# Shaping an antibody against a cotton transcription factor

A tryptophan on a helix near the end of the target sequence is the landmark of this binding site, and loops from both antibody chains gather around its broad ring. The target is a transcription factor from cotton (Gossypium), possibly a single domain of it, and the binder is an antibody Fv. All structures and outcomes here are computed rather than measured, so real binding may differ.

Target sequence: MDNQSTTTLEEVAAARPSNSSSAATARISDLQLDVKVMGNNDVMIRVQSENVNYPGARLMSALRDLEFQVHHASMSCVNGLMLQDIVAKIPYGLTTEEAIKSALLWKLQQ

Starting design: VH: EVTLKESGPALVKPTQTLTLTCTFSGFPPTKLVTMVGWIRQPPGKALEWLANILEGGFIVYNPSLKNRLTISKDTSKNQVVLTMTNMDPVDTATYYCARETPQATDVWGQGTMVTVSS VL: DIQMTQSPSSLSASVGDRVTITCLASEDINNNLAWYQQKPGKAPKLLIYAADNLESGVPSRFSGSGSGTDYTLTISSLQPEDFATYYCQQTDSFTYTFGGGTKVEIK

In silico complex, binder last:
């Protein structure tokens, strides 16, 4: 199998920014979030963003804060674009794709 | 121009149920997800958060009051409704409706004073 | 529940003074802290979000600082219109909590 989306060392350069183009974008830029609920209270989450402000750590923190049980996580960075795929068990109280997406977006936009 | 307007009774008797309606329109454009929520302030005292409802229908209540509170949203009317049961004189306060973002409560209604007395 | 301890509860100051107000969170809130100003009979007004970001239209004499559990609002040169009550709010959890408030009065 080909190495098609693996990035190993380029993420180290990100620093906490003191500059901001707007309040919303200072935390996460160009965020795209897709959520698909699967059987057995599982969810697939895909996050696409620029590789700035530690997007991997922020997604894991958001999942922990919302009490998702992560079964699978992958992350790759290609041309400055971070792609993350998560499979997790849904916590109590977040029953629809819309509710899950809104709660994750809330945490990621902090 | 964002407008949030609280409506409901100015006077409620002890043990009665309070129902407050927040009608809102014209939120400034934002890329942030938002909630609409309720905050109260007894005369001369601090702000106390009550409940929030997120755009996706996710609801959060103040744990100390959760058995008395119900929040719901009527999207067809741009309204959020708060119901608080078993009112007591200690619940006398100004009740605010507000818009919340992940970073702050950035838009506040003018507030409505609710007095609970016999 | 994240508890917010705000101090002092009140202070007296003169126009031109530097004023400092602090908030302590019961746990790390990751810079998810906002500051509000409230004048009598009015709704609170947002001053600072995300610990140190100034809201649009707020005078530059207001600033926020801190991290972890310890946060500070500073007014560098107090003006007559700044006599008000100030509140902090943690926004880290969905169960938002406010500090007890600091009343800034004319000396």
């Amino acid at each position: 199998m080909d190495n098609q989306s693996t990035t190993t060392l380029e993420e180290v350069a990100a620093a906490r920014p003191s500059n901001s183009s707007s309040a919303a974008t200072a935390r996460i830029s160009d965020l795209q979030l897709d959520v698909k609920v699967m059987g057995n209270n599982d969810v697939m989450i895909r996050v696409q963003s620029e590789n700035v402000n530690y997007p991997g750590a922020r997604l894991m923190s958001a999942l922990r804060d919302l009490e998702f049980q992560v079964h699978h996580a992958s992350m790759s960075c290609v041309n400055g674009l971070m792609l993350q795929d998560i499979v997790a068990k849904i916590p109590y109280g977040l029953t629809t794709e819309e509710a899950i997406k809104s709660a994750l977006l809330w945490k990621l936009q902090q | 121009e964002v407008t949030l307007k609280e409506s409901g009774p100015a006077l409620v008797k002890p043990t009665q149920t309070l129902t407050l309606t927040c009608t809102f329109s014209g939120f400034p454009p934002t890329k942030l997800v938002t909630m609409v929520g309720w905050i109260r302030q007894p005369p001369g005292k601090a702000l106390e958060w009550l409940a929030n409802i997120l755009e996706g229908g996710f609801i959060v209540y103040n744990p100390s009051l959760k058995n008395r509170l119900t929040i719901s949203k009527d999207t067809s009317k741009n309204q959020v409704v708060l119901t608080m049961t078993n009112m007591d004189p200690v619940d006398t306060a100004t009740y605010y409706c507000a818009r919340e973002t992940p970073q702050a409560t950035d838009v506040w209604g003018q507030g409505t004073m609710v007095t609970v007395s016999s | 529940d994240i508890q917010m301890t705000q101090s002092p509860s009140s202070l007296s100051a003169s126009v031109g003074d530097r004023v400092t107000i602090t908030c302590l969170a019961s746990e790390d809130i990751n810079n998810n802290l906002a500051w509000y100003q409230q004048k009598p009979g009015k709704a609170p007004k947002l001053l600072i979000y995300a610990a140190d970001n100034l809201e649009s239209g707020v005078p530059s004499r207001f600033s926020g600082s801190g991290s972890g559990t310890d946060y500070t609002l500073t007014i560098s040169s107090l003006q007559p219109e700044d006599f008000a009550t100030y509140y902090c709010q943690q926004t880290d959890s969905f169960t938002y909590t406010f500090g007890g408030g600091t009343k800034v009065e004319i000396k």

Numbering runs sequentially along each chain, without an antibody numbering scheme. Antibody residues are marked heavy-chain or light-chain, and unmarked residues belong to the target.

## Around the target's Trp106

At the start, Trp106 touches heavy-chain Val33, Met35, Leu54 and Pro102, along with light-chain Phe94.

The first design mutates light-chain tyrosine 96 to arginine, and my read is a probable gain in predicted affinity. The tyrosine, in CDR-L3, only grazes Trp106, whereas the arginine lies against it. A positive charge often sits well on an aromatic ring, which may explain the gain. The pose also shifts, and the backbone of light-chain Asp92 gains a hydrogen bond to Gln110. The mutation is carried forward.

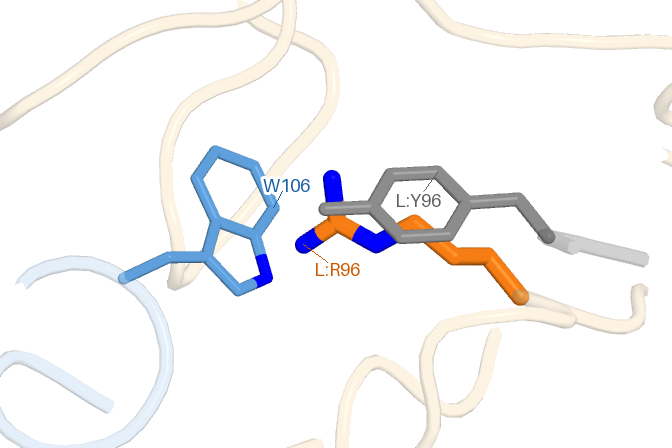
Light-chain tyrosine 96 to arginine beside the target's Trp106, with the old side chain gray, the new one orange and the target blue. Dashes in these pictures mark polar contacts in a single prediction; some don't hold up in repeat predictions, and the text doesn't count them.

If the binder is given heavy-chain proline 102 to tyrosine, it is expected to bind far worse. This CDR-H3 proline nestles against Trp106, Gln109 and Gln110, and with tyrosine the complex cannot be modelled reliably. The compact, rigid proline may both shape the loop and fit where a large ring cannot. Proline stays.

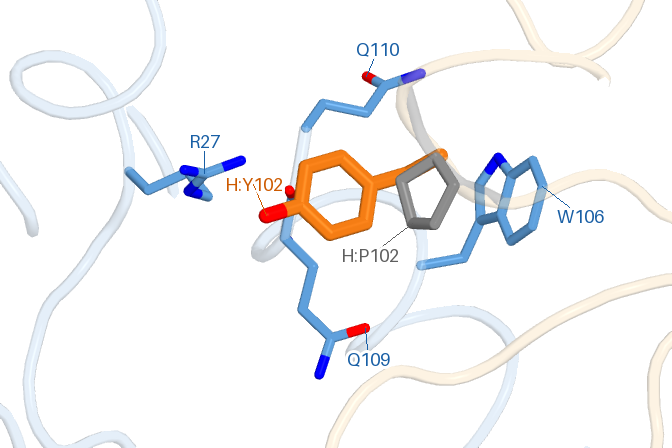
Heavy-chain proline 102 to tyrosine, laid onto the earlier pose, with the target's Arg27, Trp106, Gln109 and Gln110.

## The flanks of the helix and the rim of the site

Combining heavy-chain glycine 56 to arginine with light-chain aspartate 92 to tyrosine is predicted to be highly detrimental to binding, relative to the best design so far. The glycine, in CDR-H2, skims Thr96, Glu98, Ala99 and Ser102, while the aspartate's backbone, in CDR-L3, hydrogen-bonds to Lys107 and Gln110. No trustworthy arrangement emerges for the new design. Either bulky replacement could be responsible, and neither is kept.

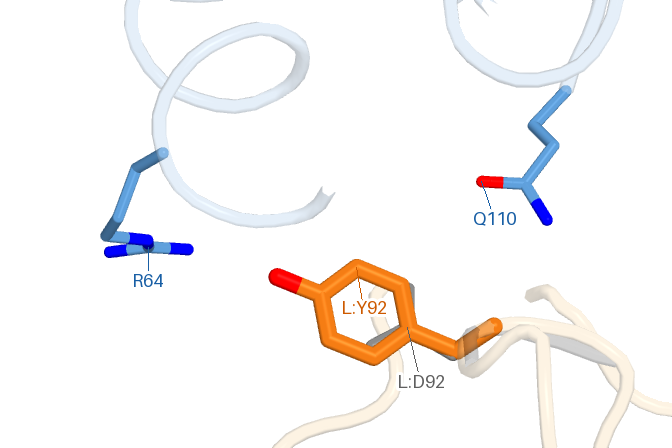
Light-chain aspartate 92 to tyrosine, laid onto the earlier pose, with the target's Arg64 and Gln110.

Under light-chain aspartate 52 to glutamate, computed affinity hardly moves. The aspartate in CDR-L2 brushes Ser20, Ser21 and Ser22, and the glutamate finds no lasting partner. With the charge preserved and so little contact at stake, there seems little to change. Aspartate stays.

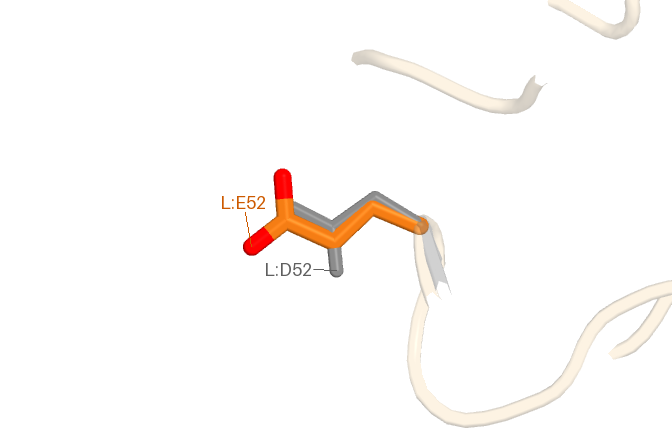
Light-chain aspartate 52 to glutamate, with the old binder laid onto the new pose and no target residue near enough to draw.

My read on heavy-chain threonine 34 to valine together with heavy-chain glycine 56 to asparagine is probably no real difference in predicted affinity. Threonine and valine, in CDR-H1, both just reach Trp106. The asparagine rests on Glu98 and hydrogen-bonds to its backbone and to Ser102, but the pose shifts and heavy-chain Leu54 loses its packing against Ala103 and Trp106. The gains and losses may cancel. Neither mutation is kept.

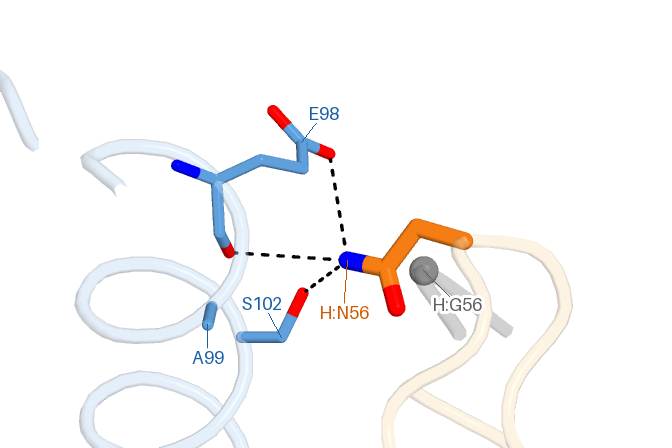
Heavy-chain glycine 56 to asparagine, with the old binder laid onto the new pose, beside the target's Glu98, Ala99 and Ser102.

## Between the helix and the target's N-terminal loop

Given heavy-chain glutamate 55 to serine and heavy-chain arginine 99 to leucine, the antibody is expected to bind better. The glutamate in CDR-H2 has only a glancing contact with Ser102, and the serine has no consistent one. At the base of CDR-H3, neither arginine nor leucine holds the target.

The pose shifts, however. Heavy-chain Leu32 and Val33 trade their Gln109 contacts for Glu11, the valine also meets Val12, and light-chain Asp92 loses its bond to Gln110. Direct contacts do not explain the gain, which may come from altered loop shape and cannot be assigned to either mutation alone. Both are carried forward.

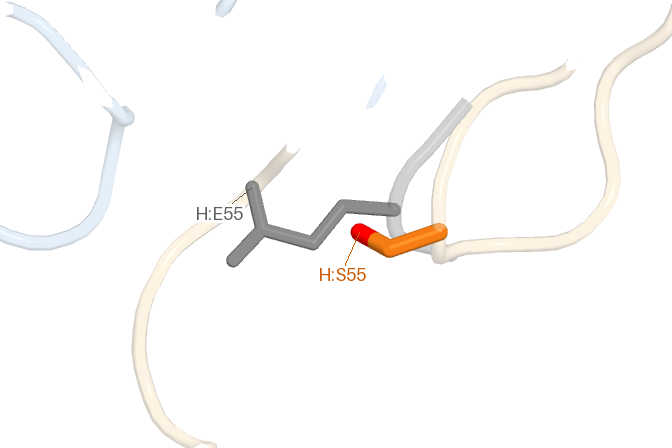
Heavy-chain glutamate 55 to serine, with the old binder laid onto the new pose and no target residue near enough to draw.

Light-chain asparagine 53 to leucine is predicted to be neutral for binding, relative to the best design so far. The asparagine in CDR-L2 lightly touches Asn19 and Ser20, and the leucine settles against Ser20. A small polar residue probably offers leucine little hydrophobic surface to bury. Asparagine stays.

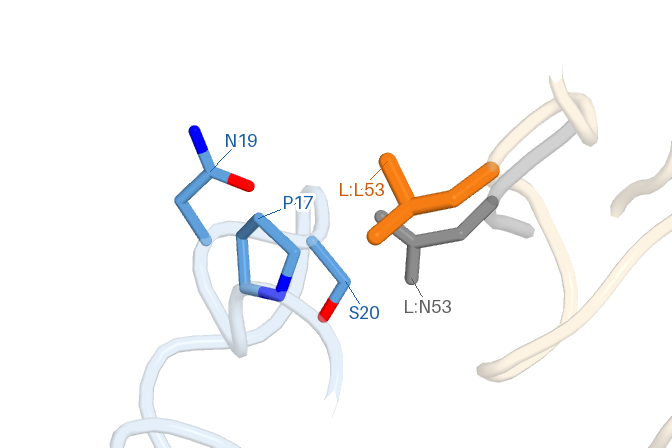
Light-chain asparagine 53 to leucine, with the target's Pro17, Asn19 and Ser20.

Under heavy-chain glutamine 103 to serine plus light-chain threonine 91 to aspartate, modelled affinity moves downward. The glutamine in CDR-H3 leans on Arg16 and hydrogen-bonds to the backbone of Gln109, while the shorter serine merely brushes Arg27. In CDR-L3, the threonine's backbone bond to Gln110 disappears, and the aspartate offers no replacement.

As the pose shifts, heavy-chain Val33 leaves Glu11, Val12 and Ala13 for Trp106, and heavy-chain Phe58 meets Ala99. These additions apparently fail to cover the losses, though either mutation could be the cause. Both are dropped.

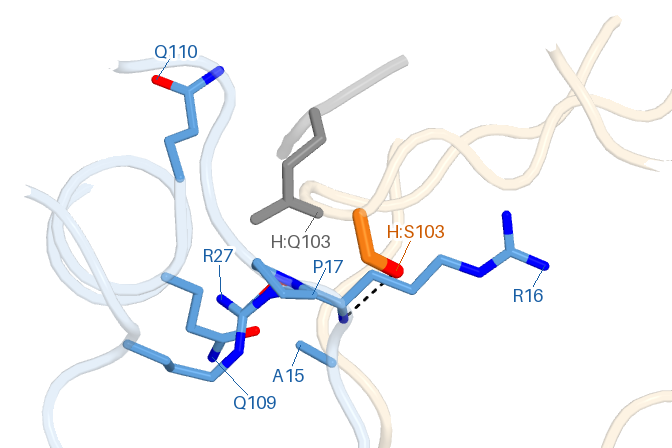
Heavy-chain glutamine 103 to serine, with target residues including Arg16, Arg27, Gln109 and Gln110.

## The helix face around the target's Ser102

For heavy-chain leucine 54 to serine, my read is a probable gain in predicted affinity. The leucine in CDR-H2 presses against Ser102 and Ala103, whereas the serine hydrogen-bonds to Ser102. The pose shifts, and CDR-H1 gives up Glu11 and Val12 for the helix: heavy-chain Leu32 meets Gln109, and heavy-chain Val33 lies on Trp106 and bonds to Gln109 through its backbone. A small hydroxyl side chain plausibly suits the polar Ser102 and lets neighboring residues settle. The mutation is carried forward.

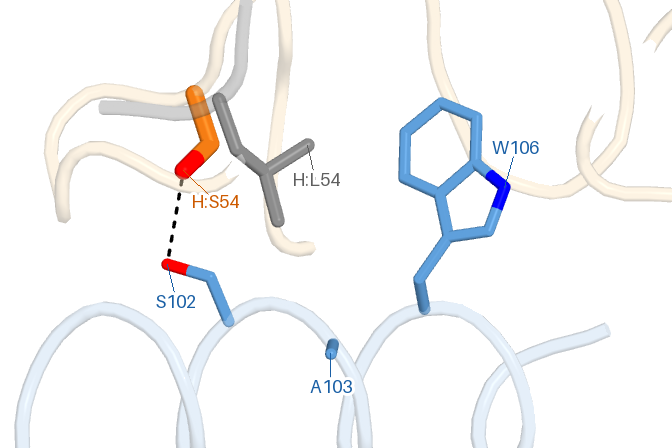
Heavy-chain leucine 54 to serine, with the target's Ser102, Ala103 and Trp106.

If the binder is given heavy-chain methionine 35 to tryptophan, it is expected to bind worse. The methionine in CDR-H1 contacts Trp106, and the new ring reaches Ser102 and Ala103 as well. In the shifted pose, heavy-chain Phe24 also meets Leu9, and heavy-chain Val33 lies against Glu10 and Gln109. These added contacts do not explain the loss, but a rigid ring may fit less comfortably than flexible methionine. Methionine stays.

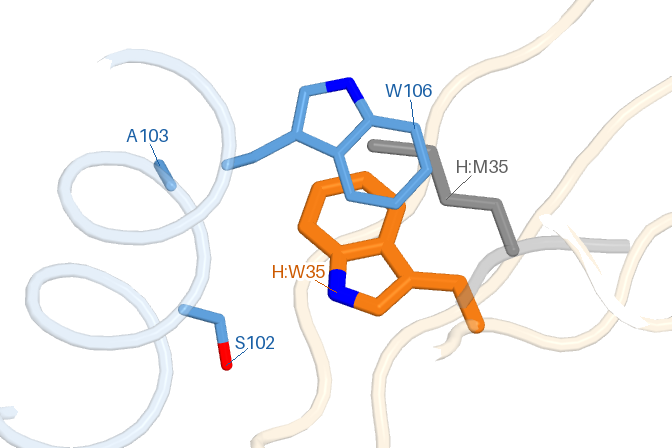
Heavy-chain methionine 35 to tryptophan, with the target's Ser102, Ala103 and Trp106.

Relative to the best design so far, heavy-chain glycine 56 to glutamate is predicted to be detrimental to binding. The glycine now shares a backbone-to-backbone hydrogen bond with Ala99. Glutamate instead lies against Glu98 and Ser102, and heavy-chain Ser54 loses its bond to Ser102, although light-chain Asn32 gains one to Arg27.

Uncharged asparagine is tolerated here in the earlier paired design, so repulsion from Glu98 or disruption of the serine's bond is a likelier cause than a strict need for glycine. The mutation is dropped.

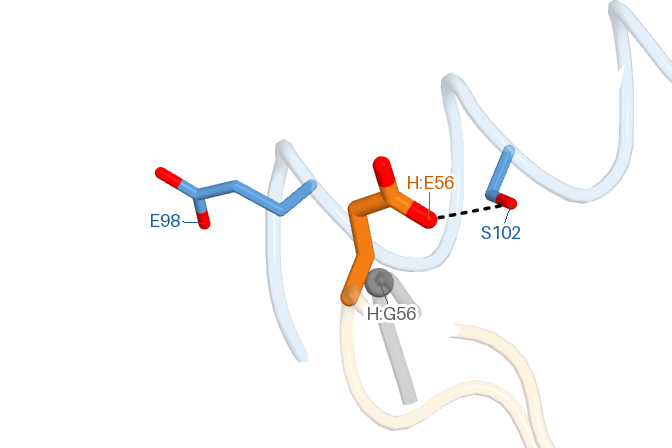
Heavy-chain glycine 56 to glutamate, with the target's Glu98 and Ser102.

## The light-chain edge

Under heavy-chain alanine 104 to asparagine with light-chain asparagine 31 to lysine, computed affinity stays about level. The first mutation, in CDR-H3, removes a faint contact with Arg16. The second brings a previously unengaged CDR-L1 position just within reach of Arg27. The pose shifts and the backbone of light-chain Asn30 bonds to Arg27, but these peripheral exchanges seem to count for little. Neither mutation is kept.

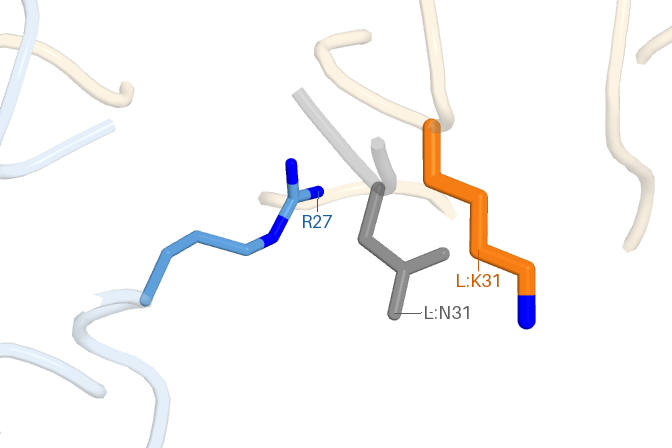
Light-chain asparagine 31 to lysine, with the target's Arg27.

My read on light-chain leucine 54 to histidine is probably no real change in predicted affinity. Although the pose shifts, this CDR-L2 position has no stable contact with the target in either form, which fits the outcome. Leucine stays.

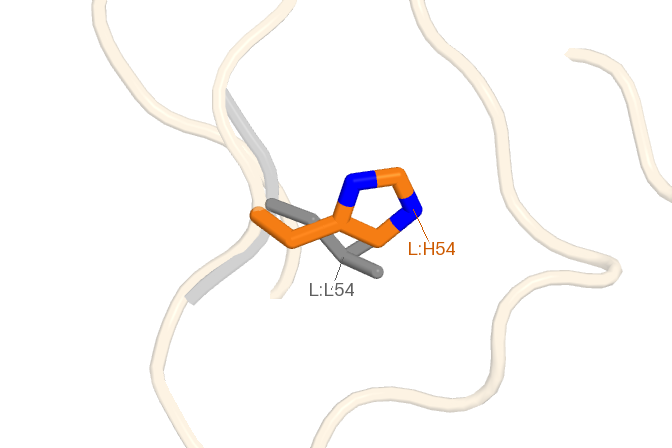
Light-chain leucine 54 to histidine, with the old binder laid onto the new pose and no target residue near enough to draw.

## Around the target's Gln109 and Gln110

Given light-chain asparagine 32 to leucine, the antibody is expected to bind much as before. The asparagine in CDR-L1 grazes Gln110, and the leucine rests more fully against it in a shifted pose. As at Ser20, a hydrophobic side chain probably earns little from a polar partner. Asparagine stays.

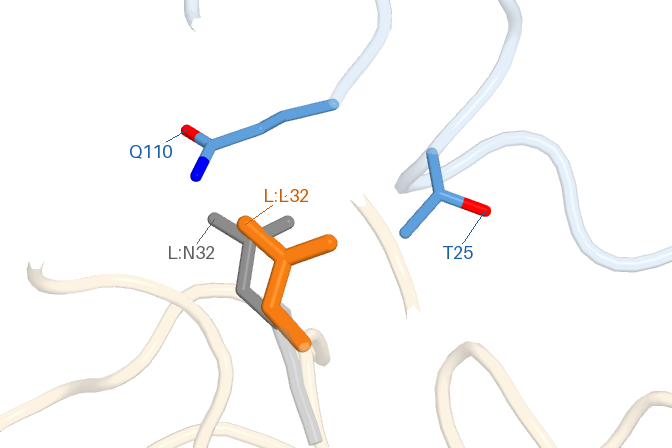
Light-chain asparagine 32 to leucine, with the target's Thr25 and Gln110.

Heavy-chain valine 33 to asparagine is predicted to be severely detrimental to binding, compared with the best design so far. This CDR-H1 valine fits against Ser102, Leu105 and Trp106, and its backbone bonds to Gln109. The asparagine contacts Val12 instead. In the shifted pose, heavy-chain Leu32 moves from Gln109 to Lys101, and the backbone of heavy-chain Gly56 bonds to Ser102. A polar amide is probably a poor match for the hydrophobic patch formed by Leu105 and Trp106. Valine stays.

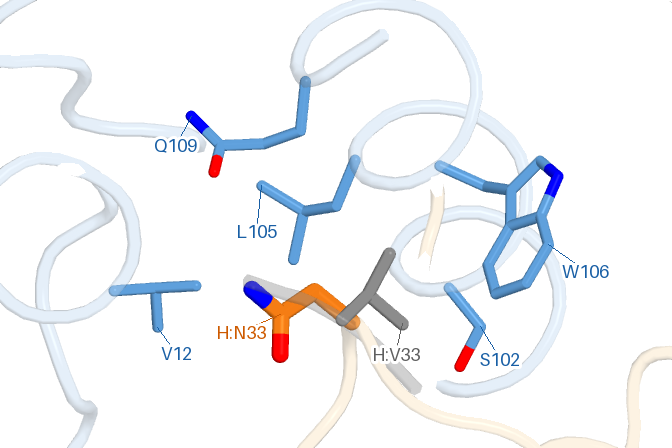
Heavy-chain valine 33 to asparagine, with the target's Val12, Ser102, Leu105, Trp106 and Gln109.

## The whole interface

The best design overall combines light-chain tyrosine 96 to arginine with three heavy-chain mutations: leucine 54 to serine, glutamate 55 to serine and arginine 99 to leucine. It is predicted to bind far better than the start, and its interface is modelled with confidence.

Final design: VH: EVTLKESGPALVKPTQTLTLTCTFSGFPPTKLVTMVGWIRQPPGKALEWLANISSGGFIVYNPSLKNRLTISKDTSKNQVVLTMTNMDPVDTATYYCALETPQATDVWGQGTMVTVSS VL: DIQMTQSPSSLSASVGDRVTITCLASEDINNNLAWYQQKPGKAPKLLIYAADNLESGVPSRFSGSGSGTDYTLTISSLQPEDFATYYCQQTDSFTRTFGGGTKVEIK

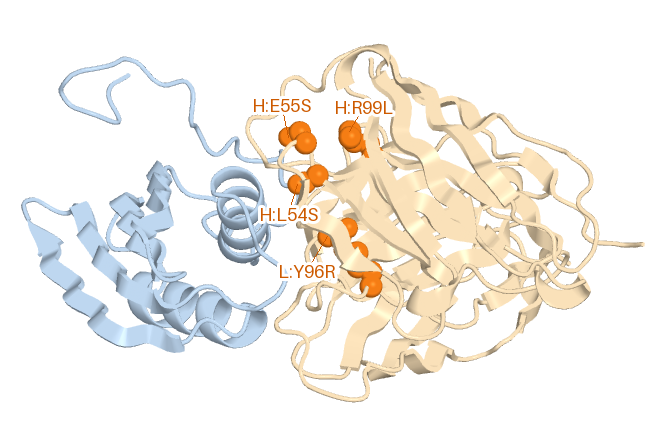
The whole final complex, with the target pale blue, the binder pale orange and the side chains that differ from the start as orange spheres.

The predictions favor a binder that encloses Trp106. That calls for compact or flexible nonpolar side chains at heavy-chain Val33, Met35 and Pro102, an aromatic ring at light-chain Phe94, and a long, positively charged side chain at light-chain Arg96. Near Ala99 and Ser102, they favor the small, hydrogen-bonding heavy-chain Ser54 and Gly56, while heavy-chain Phe58 covers Leu66, Leu94, Ala99 and Ala103. Heavy-chain Ser55 and Leu99 are favored as a pair, apparently indirectly.

Backbone hydrogen bonds from heavy-chain Val33 and light-chain Thr91 and Asp92 hold the end of the helix. Heavy-chain Asp106 and light-chain Glu55 form salt bridges with Arg16, though no design tests their worth.

The predictions argue against large aromatic rings at heavy-chain positions 35 and 102, a polar amide at heavy-chain position 33, and a negative charge at heavy-chain position 56. Extra hydrophobic contact along the polar light-chain edge brings no clear gain in predicted affinity.